Shaping an antibody to fit a Clostridium helix-turn-helix protein

A surface that mixes hydrophobic side chains with glutamines, lysines and glutamates poses a chemical problem: a binder must cover the oily parts without burying polar groups that have no partner. Our target, a helix-turn-helix protein from Clostridium, presents such a surface to an antibody Fv. All structures and binding changes here are computed predictions, not observations.

Target sequence: MSKIREIRIKSQLDTESACNKLGISKSMLYKIETGYRQPSKTLILKMSQLYQCTIEEIYKILGLVN

Starting antibody: VH: QVQLVQSGAEVKKPGSSVKVSCKASGGSISSNQISWVRQAPGQGLEWMGWIYPNFDLINYAQKFQGRVIITADESSNTAYMELNSLKSEDTAVYYCAKLDYYSSFRFSGGYTYYIRIWGQGTMVTVSS VL: DIVLTQTPLSLPVSLGDQASISCRSSQSLLYNNGNNNLHWYLQKPGQSPKLLIYKASNRDSGVPDRFSGSGSGTDFTLKISRVEAEDLGVYFCSQTGEILRITFGAGTKLELK

Folding the sequences together gives this model.
Amino acid sequence: MSKIREIRIKSQLDTESACNKLGISKSMLYKIETGYRQPSKTLILKMSQLYQCTIEEIYKILGLVN
Amino acid sequence: QVQLVQSGAEVKKPGSSVKVSCKASGGSISSNQISWVRQAPGQGLEWMGWIYPNFDLINYAQKFQGRVIITADESSNTAYMELNSLKSEDTAVYYCAKLDYYSSFRFSGGYTYYIRIWGQGTMVTVSS
Amino acid sequence: DIVLTQTPLSLPVSLGDQASISCRSSQSLLYNNGNNNLHWYLQKPGQSPKLLIYKASNRDSGVPDRFSGSGSGTDFTLKISRVEAEDLGVYFCSQTGEILRITFGAGTKLELK
């Protein structure tokens, strides 16, 4: 299970709720969580707030920085 | 631990521009989210935008979109806010401030950003 | 943007009084993890704002326990159990929005009278 999916689950958000709050499709959420697609900068900011994680932590979890 | 020191007061004419600096010490400007907030005399606080240089992230308040430019220079460890096409209602104290979070959570979820460290403020007076 | 409405705008008190300040948000600030993204600041005359309460009810380091924050969702309250001279100034509520867009309440001036 990807680290970003684990964080979503710890935030008590199922797929439908996360998609609705992030404004993305279930397919897009799957691609982001499996690493097939990189989220936009705007989406990273939404994820940071929705999951209550720092921007730096989101970037690290997604593998976009060390 | 980060401290923010701003440039001195300025007097400007309508239609001109101002560029306020915000020098960081005790940490790198690039690894911090630096917000700009202004306060007109006797008025409340008004957020203008922020920059997070390490991630090339910039976000402007809608009211200031198109007039404000927020930048950072890593070599001088300084952030800047430039406000163009000045009007008398732009007379205010301009603050830079660090967005921060507390880190005492037992798991990564649960951080919330808030402003904790403020610069001393820069008075900008716009008069003819 | 999320609008924060503070009441009252001016709050005259005597030292030793209890004070109560309200902040209402146009949208819920409650997240699924139970956090409320609502914060309180005090600005003393001639000074920069200083954080008092973060996440609705948590006192920042060094803030006396006579300050307490409460509320959830859209309605929040800051209370001072016994006002001291050092507590005078303007109190602001603030929120950090969906993409870290920040808004402030108009402020409540706590003053002697």

Numbering runs sequentially along each chain, with no antibody scheme. Each variant is made from the parent, the best design so far.

At the start, the heavy-chain CDR-H2 loop covers target K41, L45, I55, E56 and Y59, while CDR-H3 follows target Q52 through I55. The light-chain loops gather mainly around target K46, Q49 and Q52.

Is the heavy-chain L57V variant expected to keep, gain or lose binding?

Prediction: Likely to lose a great deal. The CDR-H2 leucine rests against target K41 and I55, but with valine no reliable bound arrangement emerges. Valine is also hydrophobic but one carbon smaller, so reach may matter here. The parent stays.

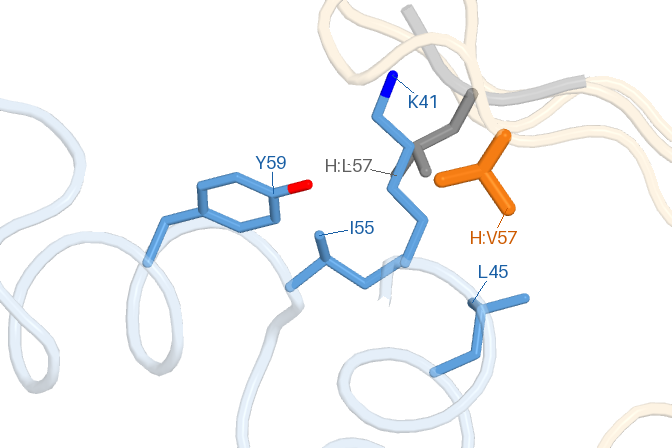
Heavy-chain L57V, with the old side chain gray, the new one orange, and target K41, L45, I55 and Y59 blue. Only one of the repeated predictions is pictured each time, with dashes for its possible hydrogen bonds; only those that persist from model to model count as bonds in the text.

How would you characterise the impact of heavy-chain N54R + light-chain N32F on the bound state?

Prediction: It is stabilised, and this variant becomes the parent. In CDR-L1, asparagine touched target L13, whereas phenylalanine spreads across target K10, S11, Y51 and Q52. The heavy-chain arginine only grazes target E56, and some contacts with target Q52 disappear elsewhere. The ring's broad packing plausibly outweighs those losses, though either change could contribute.

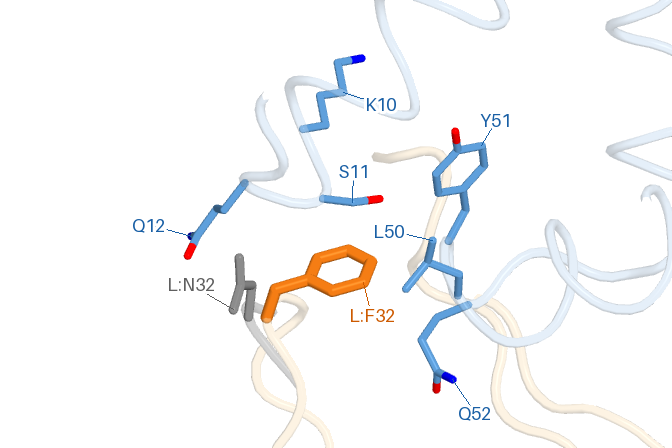
Light-chain N32F near target K10, S11, Y51 and Q52, with the old binder overlaid on the new pose.

Does light-chain E98Y favour binding or disfavour it?

Prediction: Disfavours it. Both side chains at this CDR-L3 position lie against target Q49, so the local contacts explain little. Farther away, light-chain F32 loses target K10 and heavy-chain Y111 trades packing on target E57 for Q52. A negative charge may suit this lysine-bearing part of the target, and the glutamate stays.

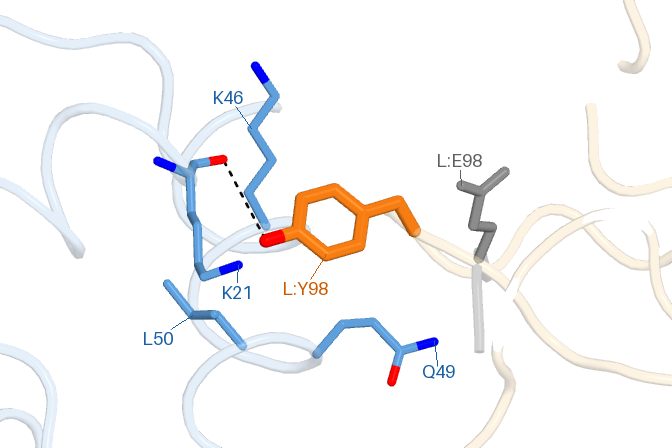
Light-chain E98Y near target K21, K46, Q49 and L50, with the old binder overlaid on the new pose.

Would you expect heavy-chain L57I + light-chain T96Y + light-chain R101Q to keep, gain or lose binding?

Prediction: Likely to gain binding, and all three changes carry forward. Isoleucine keeps leucine's size and its contacts with target K41 and L45, but meets target Y59 in place of I55. Light-chain Y96 makes a backbone hydrogen bond to target Q49 that the parent lacks. Neither residue at light-chain 101 steadily touches the target. The individual contributions cannot be separated.

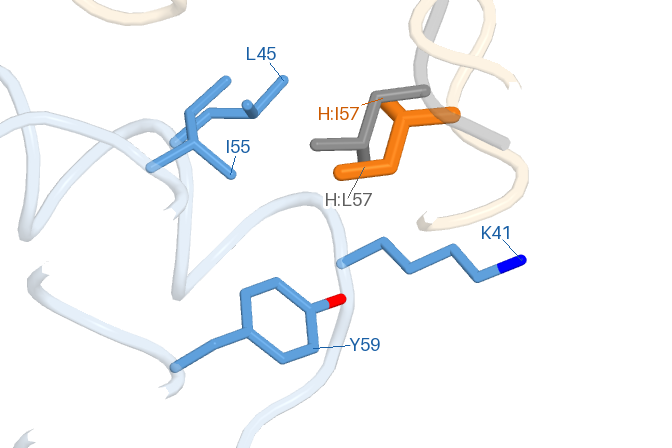
Heavy-chain L57I among target K41, L45, I55 and Y59.

What does heavy-chain G109D + light-chain N37L do to the bound state?

Prediction: It is destabilised. Light-chain N37 hydrogen-bonds to target Q52, which a leucine side chain cannot do. In CDR-H3, glycine skims target Y51 and Q52, while aspartate finds no lasting partner. The parent's salt bridge from light-chain E98 to target K46 also goes. Lost polar pairing or a stiffer loop could be responsible.

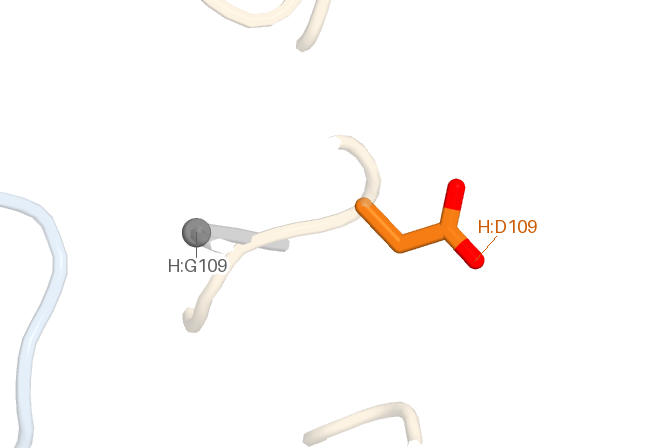
Heavy-chain G109D, with the old binder overlaid on the new pose and no target residue close enough to draw.

Is binding favoured or disfavoured by heavy-chain I57T + light-chain Y31K + light-chain Y96L?

Prediction: Strongly disfavoured. Small, polar threonine gives up most of isoleucine's packing against target K41, L45 and Y59. Both light-chain positions lose their hydrogen bonds to target Q49, and the lysine only brushes target Q52. New heavy-chain hydrogen bonds to target E56 and E57 apparently cannot compensate.

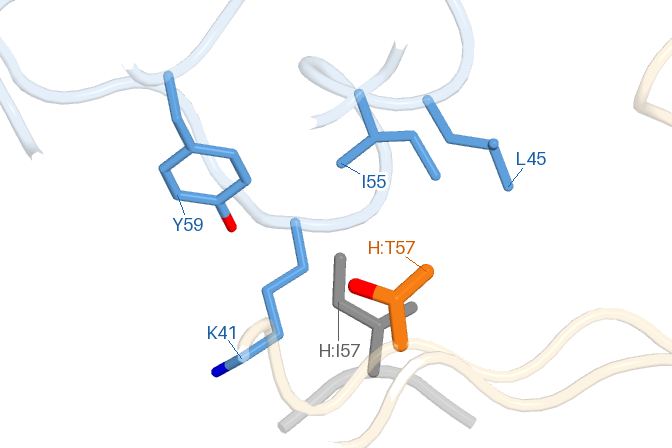
Heavy-chain I57T among target K41, L45, I55 and Y59.

Should heavy-chain Y52M + light-chain E98I keep, gain or lose binding?

Prediction: Likely to lose heavily. Methionine still touches target I55, as tyrosine did, but isoleucine cannot replace the salt bridge to target K46. Heavy-chain W50, F55 and Y101 also lose packing on target L45, I55 and T54 respectively, suggesting a wider loosening.

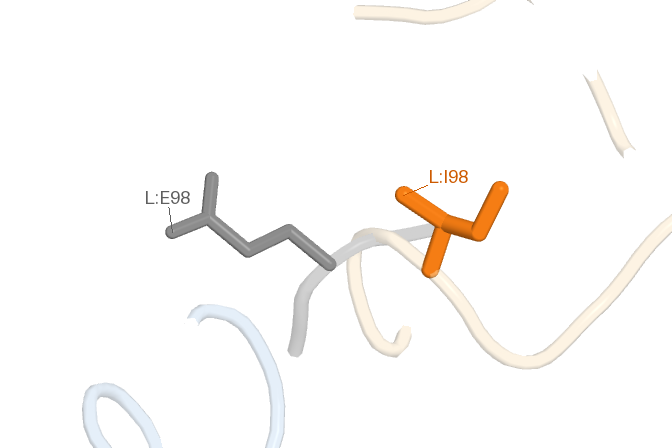
Light-chain E98I, with the old binder overlaid on the new pose and no target residue close enough to draw.

How does the bound state respond to heavy-chain R54S + D56S?

Prediction: It is destabilised. In the current parent, heavy-chain R54 forms a salt bridge with target E56, and heavy-chain D56 with target K41. The serines lose both, although the backbone hydrogen bond to target K41 survives. Matching charges therefore seem useful in CDR-H2.

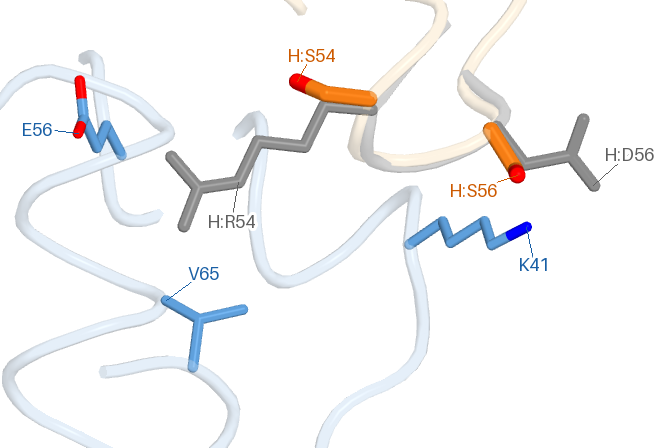
Heavy-chain R54S + D56S with target K41, E56 and V65.

Does light-chain Y31S + G97S + E98Q favour binding or disfavour it?

Prediction: Disfavours it. Serine cannot reproduce the tyrosine's packing on target Q49 and Q52, and the hydrogen bond to the former is lost. Neutral glutamine forfeits the salt bridge to target K46, while light-chain S97 loses glycine's faint touch on target Q49. New backbone hydrogen bonds to target Q52 seem insufficient repayment.

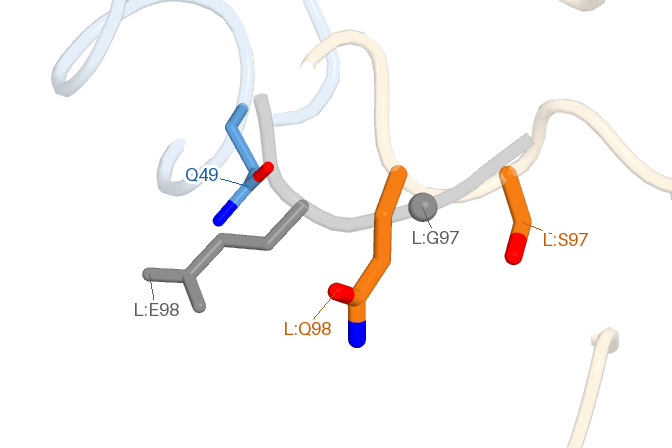
Light-chain G97S + E98Q near target Q49, with the old binder overlaid on the new pose.

Is light-chain F32L + I99L likely to keep, gain or lose binding?

Prediction: Likely to lose binding. Phenylalanine covers target S11, Y51 and Q52, whereas leucine merely skims target S11 and Q12. Light-chain L99 retains contact with target L45 and K46, though its neighbour E98 loses its salt bridge. The missing flat ring is a plausible cause, but it is not tested alone.

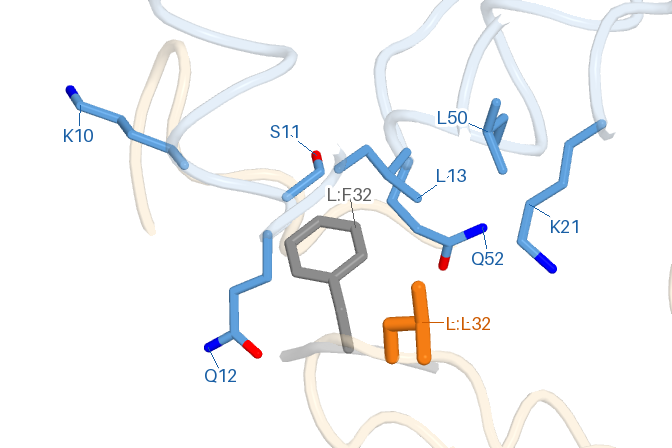
Light-chain F32L near target K10, S11, Q12 and Q52.

How would you characterise the bound state after heavy-chain F55K + I57W + Y101S?

Prediction: Greatly destabilised, with no dependable placement on the target. In the parent, heavy-chain F55 covers target I55, E56, Y59 and V65, heavy-chain I57 fits beside it, and heavy-chain Y101 meets target T54. Adding charge and bulk to a hydrophobic patch while removing rings offers several possible causes.

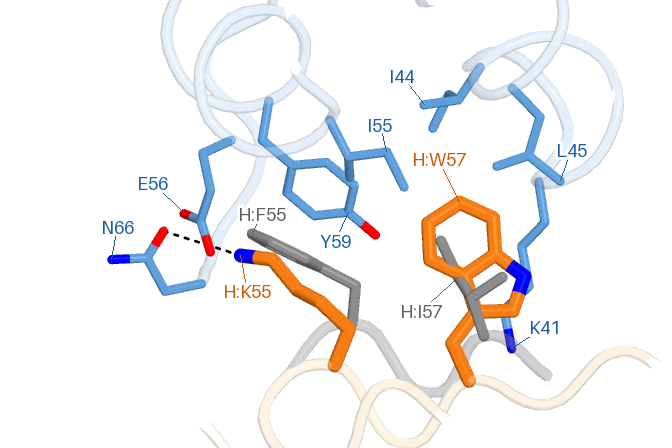
Heavy-chain F55K + I57W near target K41, L45, I55, E56 and Y59.

Does heavy-chain I57D + Y111Q work for binding or against it?

Prediction: Strongly against it, and no trustworthy complex emerges. Aspartate puts a charge where isoleucine lay against target K41, L45 and Y59. Glutamine replaces a CDR-H3 tyrosine that lines target C53 and T54 and hydrogen-bonds to target E57. Both changes probably sacrifice useful packing.

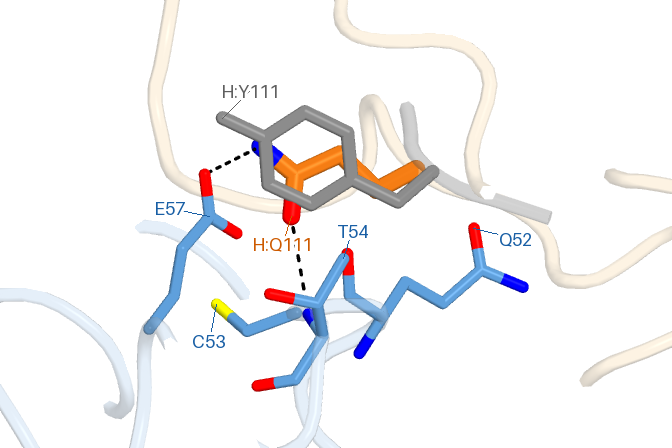
Heavy-chain Y111Q beside target Q52, C53, T54 and E57.

Will heavy-chain I57L + light-chain F32N + light-chain L100Y keep, gain or lose binding?

Prediction: Likely to lose binding. The first two changes restore starting residues: leucine trades target L45 and Y59 for I55, and asparagine replaces the ring's packing with a hydrogen bond to the backbone of target S11. Light-chain Y100 scarcely reaches target Q49, where leucine met both Q49 and I55. Reduced packing overall may explain the decline.

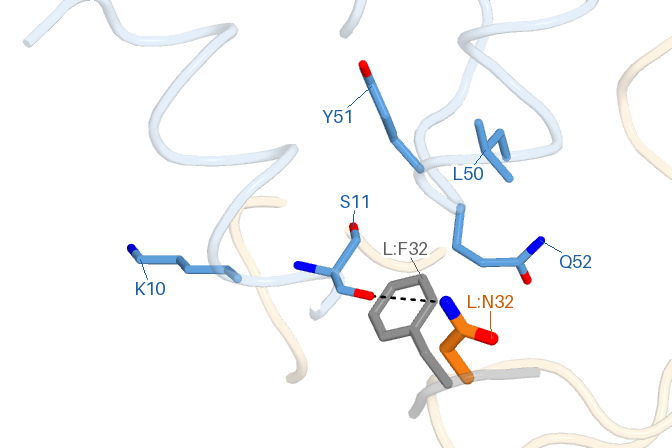
Light-chain F32N near target K10, S11, L50, Y51 and Q52.

What is the impact of heavy-chain G110Y + light-chain Y31N on the bound state?

Prediction: It is destabilised. Glycine lightly touched target Q52, and the tyrosine replacing it finds no stable contact. Light-chain N31 hydrogen-bonds to target Q52 but abandons target Q49, while light-chain F32 slips off target S11 and Y51. The light-chain Y31 ring may help position its neighbour.

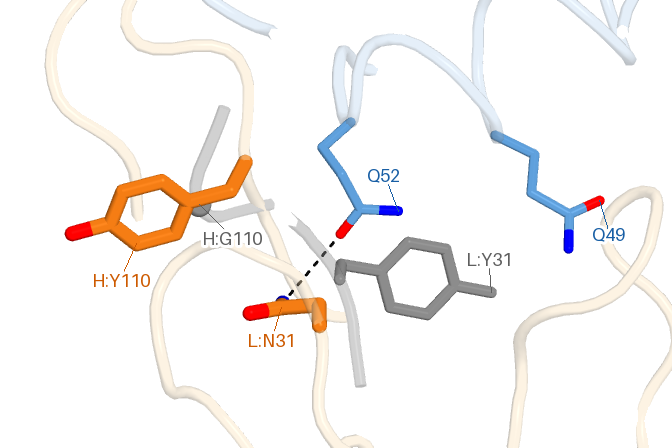
Heavy-chain G110Y + light-chain Y31N with target Q49 and Q52.

Does heavy-chain Y113M + light-chain L100Y favour binding or disfavour it?

Prediction: Neither, it seems, so the parent stays. Methionine loses the tyrosine's packing on target T54 and its hydrogen bond to the backbone of target I55. This time light-chain Y100 settles against target L45, S48, Q49 and I55, hydrogen-bonding to the serine. Gain and loss may roughly cancel.

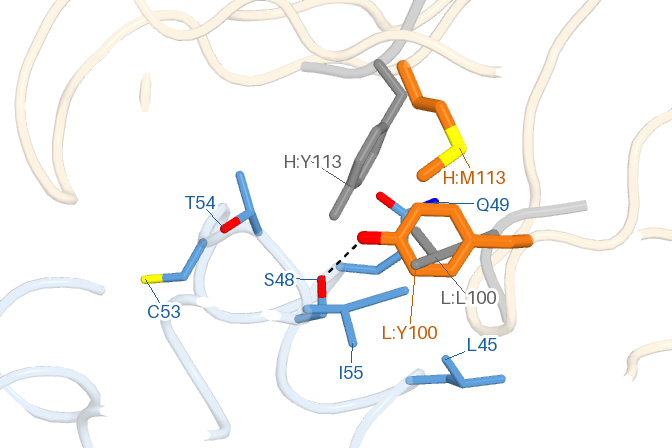
Heavy-chain Y113M + light-chain L100Y with target L45, S48, Q49, T54 and I55.

Would heavy-chain Y113F + light-chain F32Y keep, gain or lose binding?

Prediction: Likely to lose a great deal. Heavy-chain F113 still touches target T54 but lacks the hydroxyl to bond with the backbone of target I55. Light-chain Y32 gains a hydroxyl and keeps target S11, yet loses Y51 and Q52. The salt bridge to target K46 also vanishes. Even conservative changes can apparently unsettle an interface when combined.

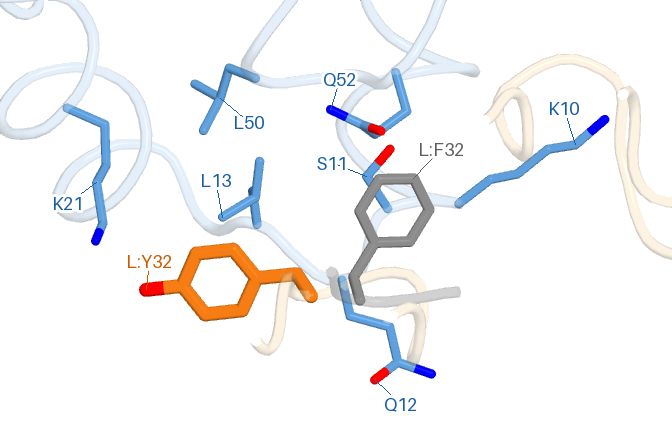
Light-chain F32Y near target K10, S11, Q12 and Q52.

How would you characterise the impact of light-chain I99D on the bound state?

Prediction: It is stabilised, and this variant becomes the parent. Isoleucine lay against target L45 and K46, while aspartate has no persistent partner. Elsewhere, heavy-chain N59, heavy-chain Y113 and light-chain Y96 gain packing on target L45, I55 and Q49 respectively, although other contacts, including the salt bridge to target K46, are lost. The antibody may seat itself better, but the contacts do not clearly explain the gain.

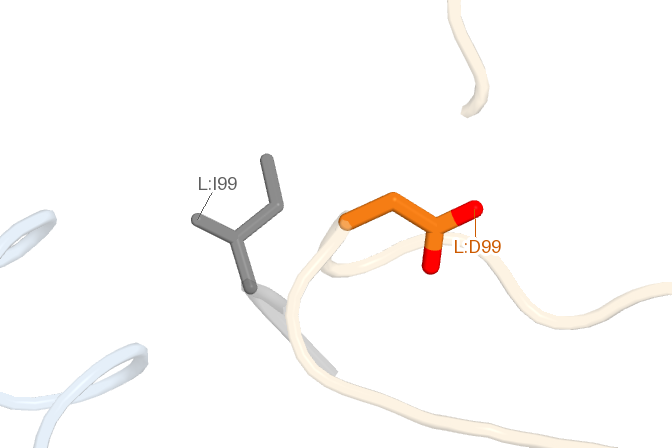
Light-chain I99D, with the old binder overlaid on the new pose and no target residue close enough to draw.

Is binding favoured or disfavoured by heavy-chain Q33L + light-chain L100I?

Prediction: Favoured, and both changes are kept. In CDR-H1, glutamine hardly reached target I55, whereas leucine rests against it. Light-chain I100 preserves the parent's contacts with target L45 and K46, and light-chain Y96 regains its backbone hydrogen bond to target Q49. Better hydrophobic cover for target I55 is a reasonable explanation, though neither change is isolated.

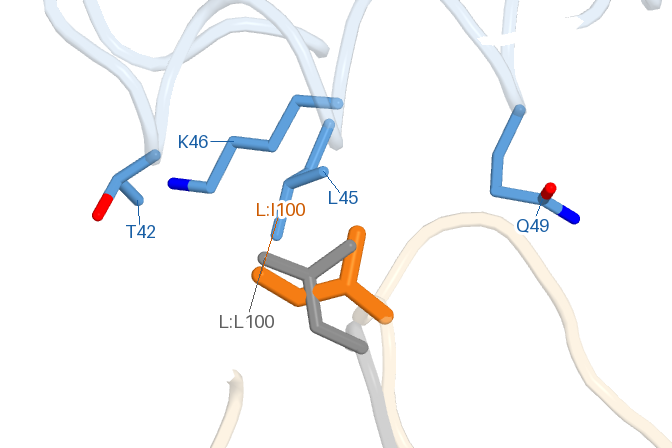
Light-chain L100I beside target T42, L45, K46 and Q49.

This variant is the best overall, with a confidently modelled interface and far better predicted binding than the start. It carries heavy-chain Q33L + N54R + L57I and light-chain N32F + T96Y + I99D + L100I + R101Q.

Final antibody: VH: QVQLVQSGAEVKKPGSSVKVSCKASGGSISSNLISWVRQAPGQGLEWMGWIYPRFDIINYAQKFQGRVIITADESSNTAYMELNSLKSEDTAVYYCAKLDYYSSFRFSGGYTYYIRIWGQGTMVTVSS VL: DIVLTQTPLSLPVSLGDQASISCRSSQSLLYFNGNNNLHWYLQKPGQSPKLLIYKASNRDSGVPDRFSGSGSGTDFTLKISRVEAEDLGVYFCSQYGEDIQITFGAGTKLELK

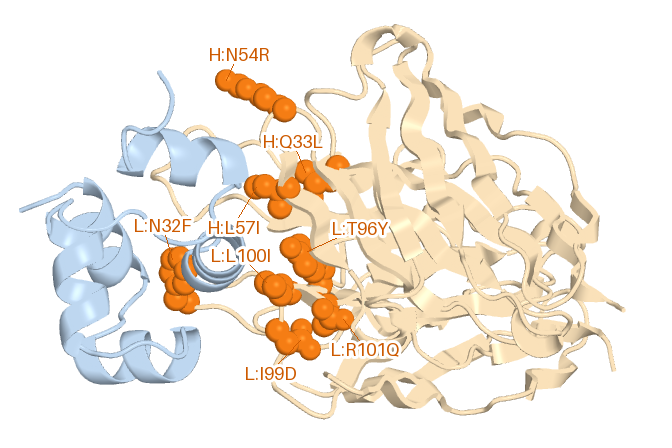
The final complex, with the target pale blue, the binder pale orange and the side chains that differ from the start as orange spheres.

What does this target want from a binder? The predictions favour hydrophobic cover over target L45, I55 and Y59, supplied by aromatic heavy-chain W50, Y52 and F55, aliphatic heavy-chain L33 and I57, and light-chain I100. Along target Q52 through I55, they favour backbone hydrogen bonds from CDR-H3 and the rings of heavy-chain Y101, Y111 and Y113. Around target Q49 and Q52, the preferred light-chain residues are aromatic Y31, F32 and Y96, with N37 as a hydrogen-bond partner.

The predictions also favour complementary charges: heavy-chain R54 by target E56, heavy-chain D56 by target K41, and an acidic CDR-L3, where light-chain E98 ends up paired with target K21 and light-chain D99 helps without steady contact. They argue most directly against shrinking heavy-chain 57 to valine or replacing light-chain E98 with tyrosine. With less certainty, because the changes come in groups, they also advise against polar or very bulky residues at heavy-chain 57, removing the light-chain Y31 ring, and exchanging light-chain F32 even for a close relative.